# Mutating an antibody Fv against the CIDE-N domain of CIDEB

The starting design was an antibody Fv modelled against a short helix and its flanking loops in the CIDE-N domain of the human lipid transferase CIDEB.

Target sequence: PQRPFRVCDHKRTIRKGLTAATRQELLAKALETLLLNGVLTLVLEEDGTAVDSEDFFQLLEDDTCLMVLQSGQSWSP

Starting design: VH: QVQLVQSGAEVKKPGASVKVSCKAFGYTFTRYYMHWVRQAPGQGLEWVGWIRPKKGRTNYAQKFQGRVTMTRDTSISTAYMELSRLRSDDTAVYYCARFVPRYLSLDIWGQGTMVTVSS VL: DIQMTQSPSSVSASVGDRVTIACRASESTDSPLNWYQQRPGKAPQLLIYATDNLQSGVPSRFSGSGSGTDFTLTINSLQPEDFATYYCQQYHNSKITFGGGTKLEIK

In silico complex, binder last:
Amino acid sequence: PQRPFRVCDHKRTIRKGLTAATRQELLAKALETLLLNGVLTLVLEEDGTAVDSEDFFQLLEDDTCLMVLQSGQSWSP
Amino acid sequence: QVQLVQSGAEVKKPGASVKVSCKAFGYTFTRYYMHWVRQAPGQGLEWVGWIRPKKGRTNYAQKFQGRVTMTRDTSISTAYMELSRLRSDDTAVYYCARFVPRYLSLDIWGQGTMVTVSS
Amino acid sequence: DIQMTQSPSSVSASVGDRVTIACRASESTDSPLNWYQQRPGKAPQLLIYATDNLQSGVPSRFSGSGSGTDFTLTINSLQPEDFATYYCQQYHNSKITFGGGTKLEIK
């Protein structure tokens, strides 16, 4: 089932509400919606913790704030 | 200090039910899943199931489906596991353990509750 | 469902030895693997989380490694307090699976 998330870029200048059922779907929508390219990394916005497994993604609460990183970008407070 | 404190040992006859409690201290009870794991004497660890205290959602191992019920009372930060229609091979130490979703791990364990099923 | 196979099922070793315990998953997932130590008569304690991260308070002589289906726990310079049973664990598809355990006996 589709669940809502809040997704931002690495500078937190663009924020979008996205729904997704899977980690891959979220990343695909983020790539398109935030006008990014390449392979994206998913992290928690709050502390930069990598969300690099489907099992962890499925445990996230609705409306969790996530950040996507392009190659060479990193999380910062 | 973060800890989980379980109810005391139980002796039951076959066919009875047991309800074990697990009270959480030192953390926000509703932010973490609670898992139940049992260990028969001399045996390994066997997962029984989990409960998400925030909304009471549960997931049980297939072996226990239909015999186990996991509940909680968020007002006293306490999780419960009830196992019905007991049989002798349910004799085990039953543990509650806090599940950390970020690491998919059980980071804090209760002291265990021995449940003995004998005629 | 994932099955976790630990080897050896038991091992005897001397203080100061290097011991390696293996854990093999029946299929590969993107979920990391965790290790627990259970001393006799005690509840299990988290030892290593997410394959290679030491839980707070765990001595540096413990290390973990692996990927895919093959994971190891290594104890360098075995100490008397390391006498325990060790379990690997994975969470996948909303379920926990434990390995069968490896009992470490100190000579």
């Amino acid at each position: 089932p589709q669940r809502p998330f809040r997704v931002c870029d690495h500078k937190r200048t663009i924020r979008k509400g996205l729904t997704a059922a899977t980690r891959q779907e979220l990343l695909a929508k983020a790539l398109e919606t935030l006008l990014l390219n390449g392979v994206l990394t998913l992290v928690l916005e709050e502390d930069g913790t990598a969300v690099d497994s489907e099992d962890f993604f499925q445990l996230l609460e609705d409306d969790t704030c996530l950040m996507v990183l392009q190659s060479g970008q990193s999380w910062s407070p | 200090q973060v800890q989980l404190v379980q109810s005391g040992a139980e002796v039951k006859k076959p066919g009875a039910s047991v309800k074990v409690s697990c009270k959480a201290f030192g953390y926000t009870f509703t932010r973490y899943y609670m898992h139940w794991v049992r260990q028969a004497p001399g045996q390994g660890l066997e997962w029984v199931g989990w409960i998400r205290p925030k909304k009471g959602r549960t997931n049980y191992a297939q072996k226990f489906q239909g015999r186990v019920t996991m509940t909680r009372d968020t007002s006293i930060s306490t999780a419960y596991m009830e196992l019905s229609r007991l049989r002798s091979d349910d004799t085990a130490v039953y543990y509650c353990a806090r599940f950390v979703p970020r690491y998919l791990s059980l980071d804090i364990w209760g002291q265990g509750t021995m449940v003995t099923v004998s005629s | 469902d994932i099955q976790m196979t630990q080897s050896p099922s038991s091992v005897s070793a001397s203080v100061g030895d290097r011991v390696t315990i293996a854990c093999r998953a029946s299929e590969s997932t993107d979920s990391p693997l965790n290790w627990y130590q259970q001393r006799p008569g005690k509840a299990p304690q988290l030892l290593i989380y997410a394959t290679d991260n030491l839980q707070s308070g765990v001595p540096s002589r413990f290390s973990g490694s692996g990927s895919g289906t093959d994971f190891t726990l290594t104890i360098n310079s075995l100490q008397p307090e390391d006498f325990a049973t060790y379990y690997c664990q994975q969470y996948h598809n909303s379920k926990i699976t434990f390995g069968g355990g490896t009992k470490l006996e100190i000579k």

However plausible, all structures and binding effects described here were computed, not measured. Antibody residues are marked HC (heavy chain) or LC (light chain) and numbered sequentially along each chain.

At the hydrophobic centre, target L59 lay against HC Y33, HC F99, HC P101 and LC Y91, with HC P101 also touching target F56. On one side, HC R52 and HC K54 formed salt bridges with target E61. On the other, target D55 made hydrogen bonds with LC S31, LC H92 and the backbone of LC N93. This design was the first baseline, and each mutant was built from and compared with the baseline of the time.

## HC R102I + LC D30Y

HC R102, in CDR-H3, rested on target T49. LC D30, in CDR-L1, touched target S53 and hydrogen-bonded to the backbone of target E54, close to the like charge of target D55. The mutant scored far below the baseline and was discarded. It could not be placed reliably, so no contacts explained the drop.

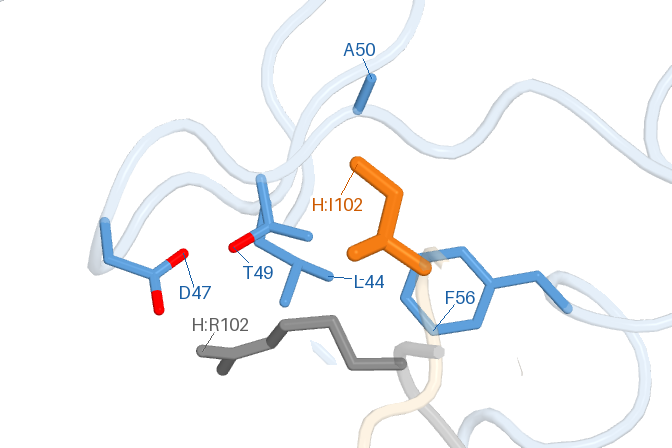
HC R102I near target T49 and F56, with the old side chain gray, the new one orange and target residues blue. Only one of the repeated predictions is pictured each time, with dashes for its possible hydrogen bonds; only those that persist from model to model count as bonds in the text.

## HC R102P

The same arginine on target T49 was replaced by proline, this time alone. The mutant was predicted to bind better and became the baseline. Proline kept that contact and added one with target F56. Its compact ring probably suited the aromatic surface, and may also have stiffened the loop.

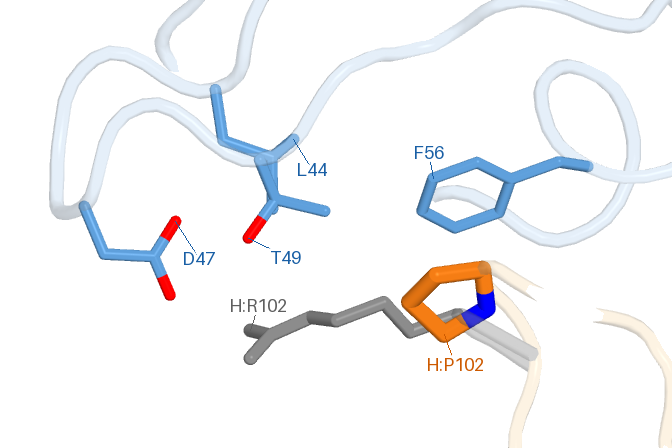
HC R102P with target L44, D47, T49 and F56.

## HC R52K + HC P101F + LC H92N

HC R52 paired with target E61, HC P101 covered target F56 and L59, and LC H92 hydrogen-bonded to target D55. The combination ranked far lower and was dropped. No dependable binding arrangement emerged. Phenylalanine may have crowded the centre, or the shorter polar side chains may have missed their partners.

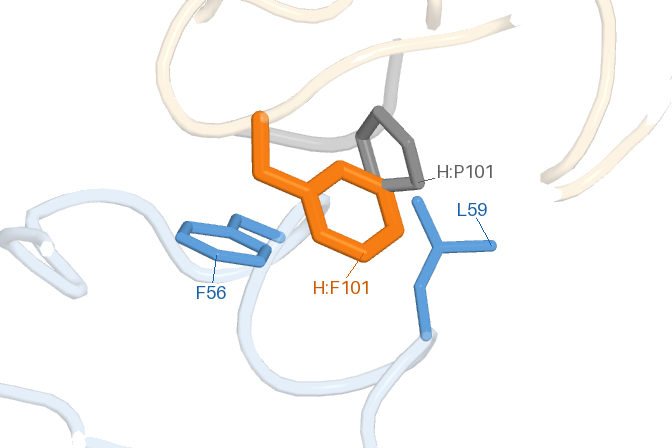
HC P101F beside target F56 and L59.

## HC L104H + LC D30H + LC S31H

Histidines replaced HC L104, which grazed target S53, D55, F56 and L59, and LC D30 and LC S31, which hydrogen-bonded to the target helix. The mutations were expected to hurt badly and were not kept. The modelled complex was uncertain, but three rings may have been too bulky for this edge of the site.

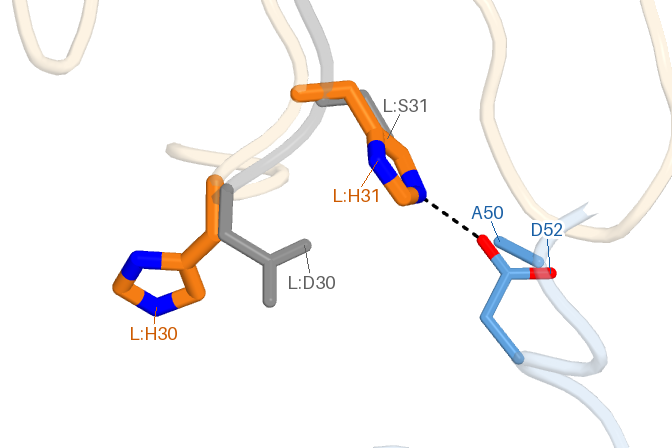
LC D30H + LC S31H with target A50 and D52, the old binder superimposed on the new pose.

## HC P102M + HC L104Y + LC D30K

HC P102 sat on target T49 and F56, HC L104 skimmed the helix, and LC D30 bonded to the backbone of target E54. The mutant was far inferior by the score, so the baseline stood. Its placement was too doubtful to interpret. Lysine near target D55 looked electrostatically attractive, but any benefit could not be separated from the two enlargements in CDR-H3.

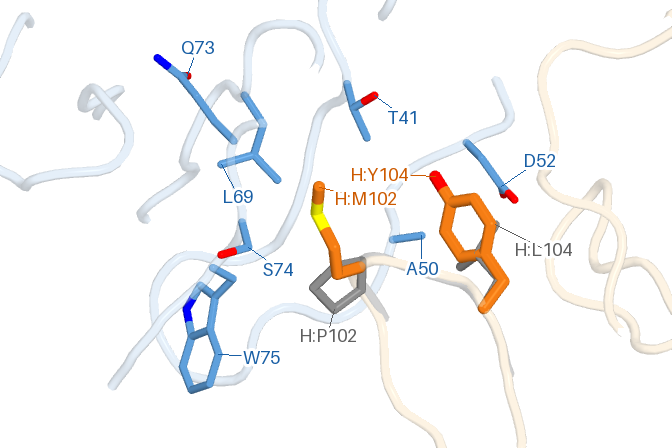
HC P102M + HC L104Y with target residues including A50, D52 and W75, the old binder superimposed on the new pose.

## HC Y33F + HC P101A + LC Y91F

All three original residues touched target L59, while HC P101 also met target F56 and LC Y91 met target D55. The mutant ranked higher and became the baseline. Both phenylalanines stayed on target L59, alanine retained target F56, and HC R52 gained a hydrogen bond to the backbone of target L59. Trimming two hydroxyls and a ring may have let the surfaces settle together, though no single mutation could be credited.

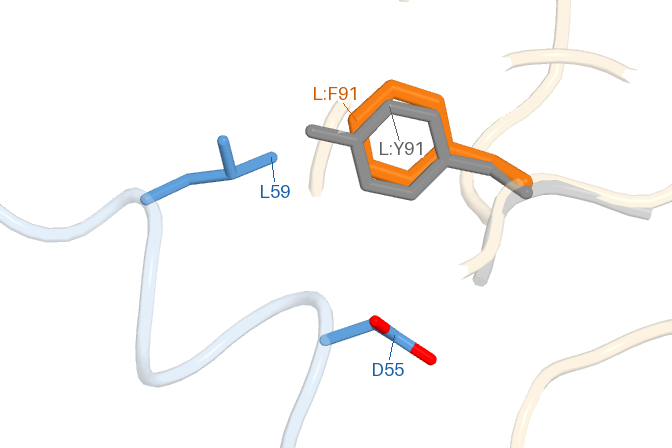
LC Y91F beside target D55 and L59.

## HC R31K + HC M34I + LC N93R

HC R31 only brushed target E46, HC M34 had no lasting contact, and LC N93 bonded through its backbone to target D55. The mutant scored slightly above the baseline and replaced it. LC R93 kept the bond, as a main-chain interaction allows, and neither new HC residue engaged the target steadily. The contacts did not explain the gain.

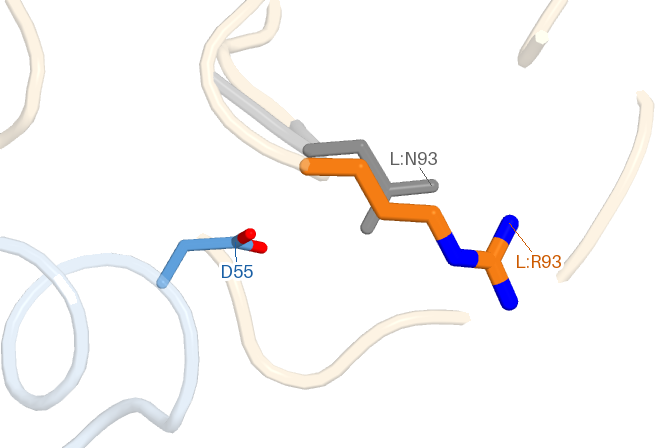
LC N93R beside target D55.

## HC F33V + HC R52E + LC F91N

HC F33 and LC F91 lay against target L59, while HC R52 bonded to its backbone and paired with target E61. The mutant was predicted to bind far worse and was rejected. Valine and asparagine made only glancing contacts, and glutamate made no steady one. Target D55 lost its hydrogen bond to LC S31 but gained one to the backbone of LC S94. The smaller side chains probably uncovered the leucine, and the new acid may have repelled target E61.

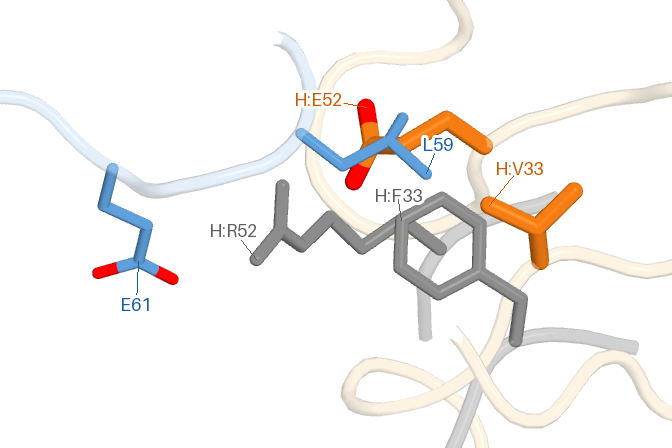
HC R52E + HC F33V with target L59 and E61.

## HC F33W + HC P102M + HC L104N

HC F33 touched target L59, HC P102 touched target T49 and F56, and HC L104 now lay against target D55 and F56. This set ranked far lower and was abandoned. With no trustworthy complex, crowding by tryptophan or methionine and loss of leucine's nonpolar surface remained conjectures.

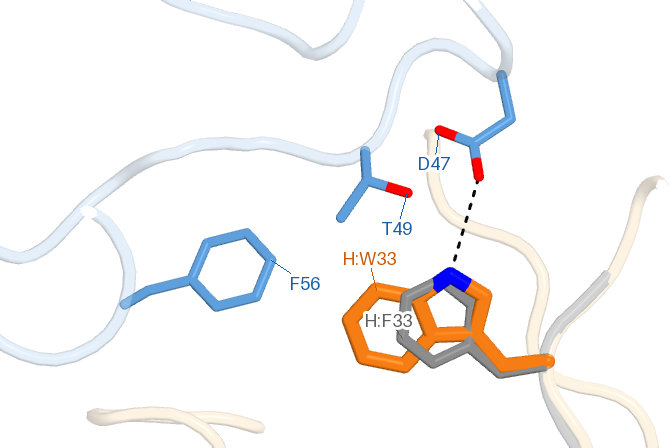
HC F33W with target D47, T49 and F56, the old binder superimposed on the new pose.

## LC F91Y

This reversion restored the hydroxyl to a ring touching target D55 and L59. It scored about level with the baseline, which kept phenylalanine. Tyrosine held both contacts, although packing was lost between HC K54 and target E61 and between HC L104 and target F56. The hydroxyl apparently mattered little, suggesting that the earlier gain owed more to HC Y33F, HC P101A or both.

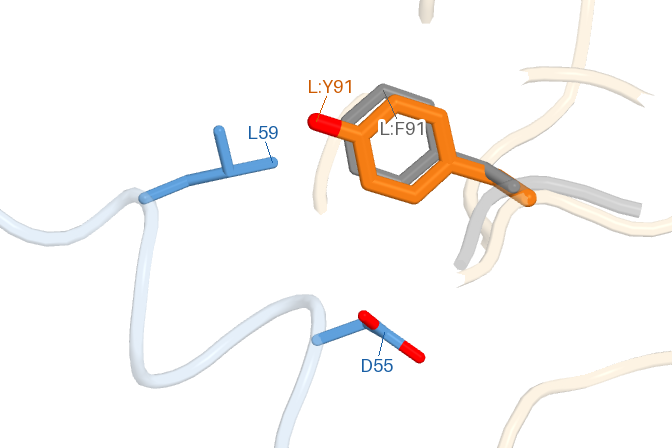
LC F91Y beside target D55 and L59.

## LC D52S

LC D52, in CDR-L2, had no persistent contact with the target. Serine was expected neither to help nor to hurt, and was not adopted. It also stayed clear of the target, so the charge here was probably too remote to matter.

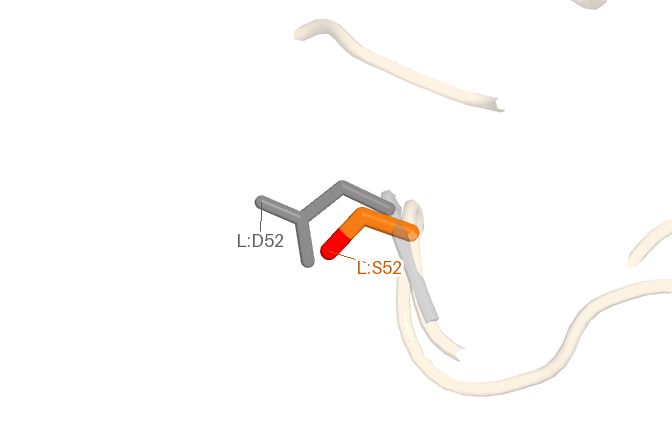
LC D52S, with no target residue near enough to draw.

## HC R52M

Methionine replaced the arginine that engaged target E61 and the backbone of target L59. The mutant was predicted to bind worse, and arginine stayed. Methionine scarcely reached target E61, and HC K54 lost its salt bridge too. HC R57 took over both of the arginine's polar interactions and HC W50 met target L59, apparently without full compensation. The position seemed to need a charged hydrogen-bond donor.

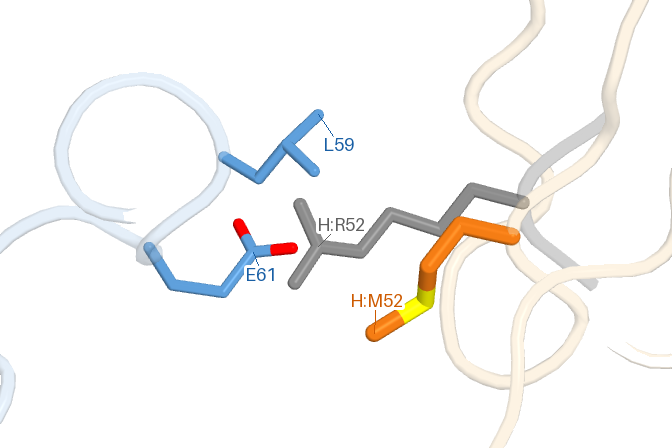
HC R52M with target L59 and E61.

## HC F33M + HC F99W + HC P102V

HC F33 and HC F99 both rested on target L59, and HC P102 on target T49 and F56. The mutant scored far below the baseline and was set aside. It yielded no credible docked structure. All three replacements were hydrophobic, which suggested that shape mattered as well as nonpolar character.

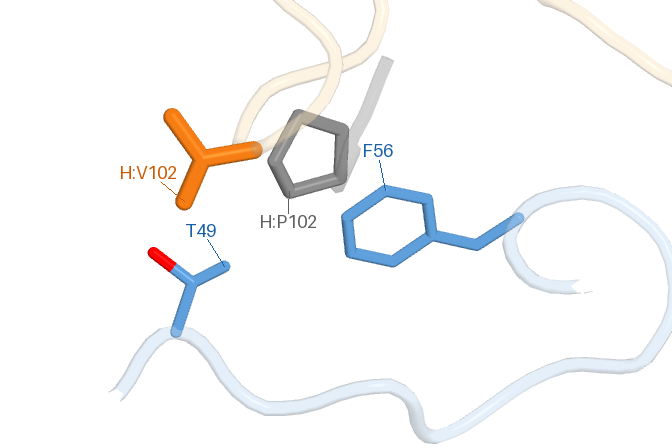
HC P102V beside target T49 and F56.

## HC R57E + LC S94G

In the baseline, HC R57 had no stable target contact and LC S94 only grazed target D55. The mutant was slightly superior by the score, and both mutations were kept. Their contacts were essentially unchanged, leaving the small gain unexplained.

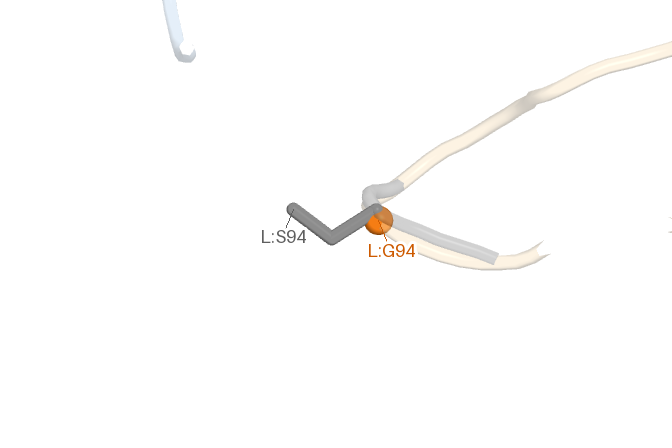
LC S94G, with no target residue near enough to draw.

## The final design and what the target favored

That mutant was the best overall and ranked far higher than the start, with a confidently predicted interface. It carried HC R31K + HC Y33F + HC M34I + HC R57E + HC P101A + HC R102P + LC Y91F + LC N93R + LC S94G.

Final design: VH: QVQLVQSGAEVKKPGASVKVSCKAFGYTFTKYFIHWVRQAPGQGLEWVGWIRPKKGETNYAQKFQGRVTMTRDTSISTAYMELSRLRSDDTAVYYCARFVAPYLSLDIWGQGTMVTVSS VL: DIQMTQSPSSVSASVGDRVTIACRASESTDSPLNWYQQRPGKAPQLLIYATDNLQSGVPSRFSGSGSGTDFTLTINSLQPEDFATYYCQQFHRGKITFGGGTKLEIK

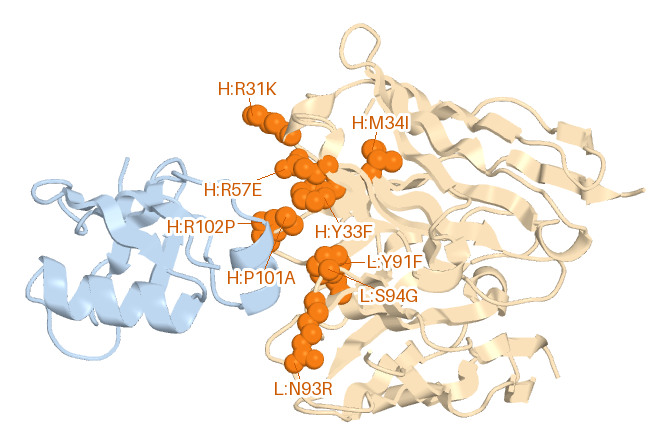
The final complex, with the target pale blue, the binder pale orange and side chains that differ from the start as orange spheres.

The predictions favored aromatic rings around target L59: phenylalanine at HC 33 and HC 99, and either phenylalanine or tyrosine at LC 91. Over target F56 they favored the modest nonpolar side chains of HC A101, HC P102 and HC L104, with the proline's benefit shown in isolation. At the acidic flanks, the best models kept positive HC R52 and HC K54 against target E61, and hydrogen bonds from LC S31, LC H92 and the LC 93 backbone to target D55.

The predictions argued against removing the arginine at HC 52. More tentatively, because these mutations came only in groups, they disfavored enlarging the CDR-H3 contact residues, giving up the rings around target L59, and replacing LC D30 despite its nearness to a like charge.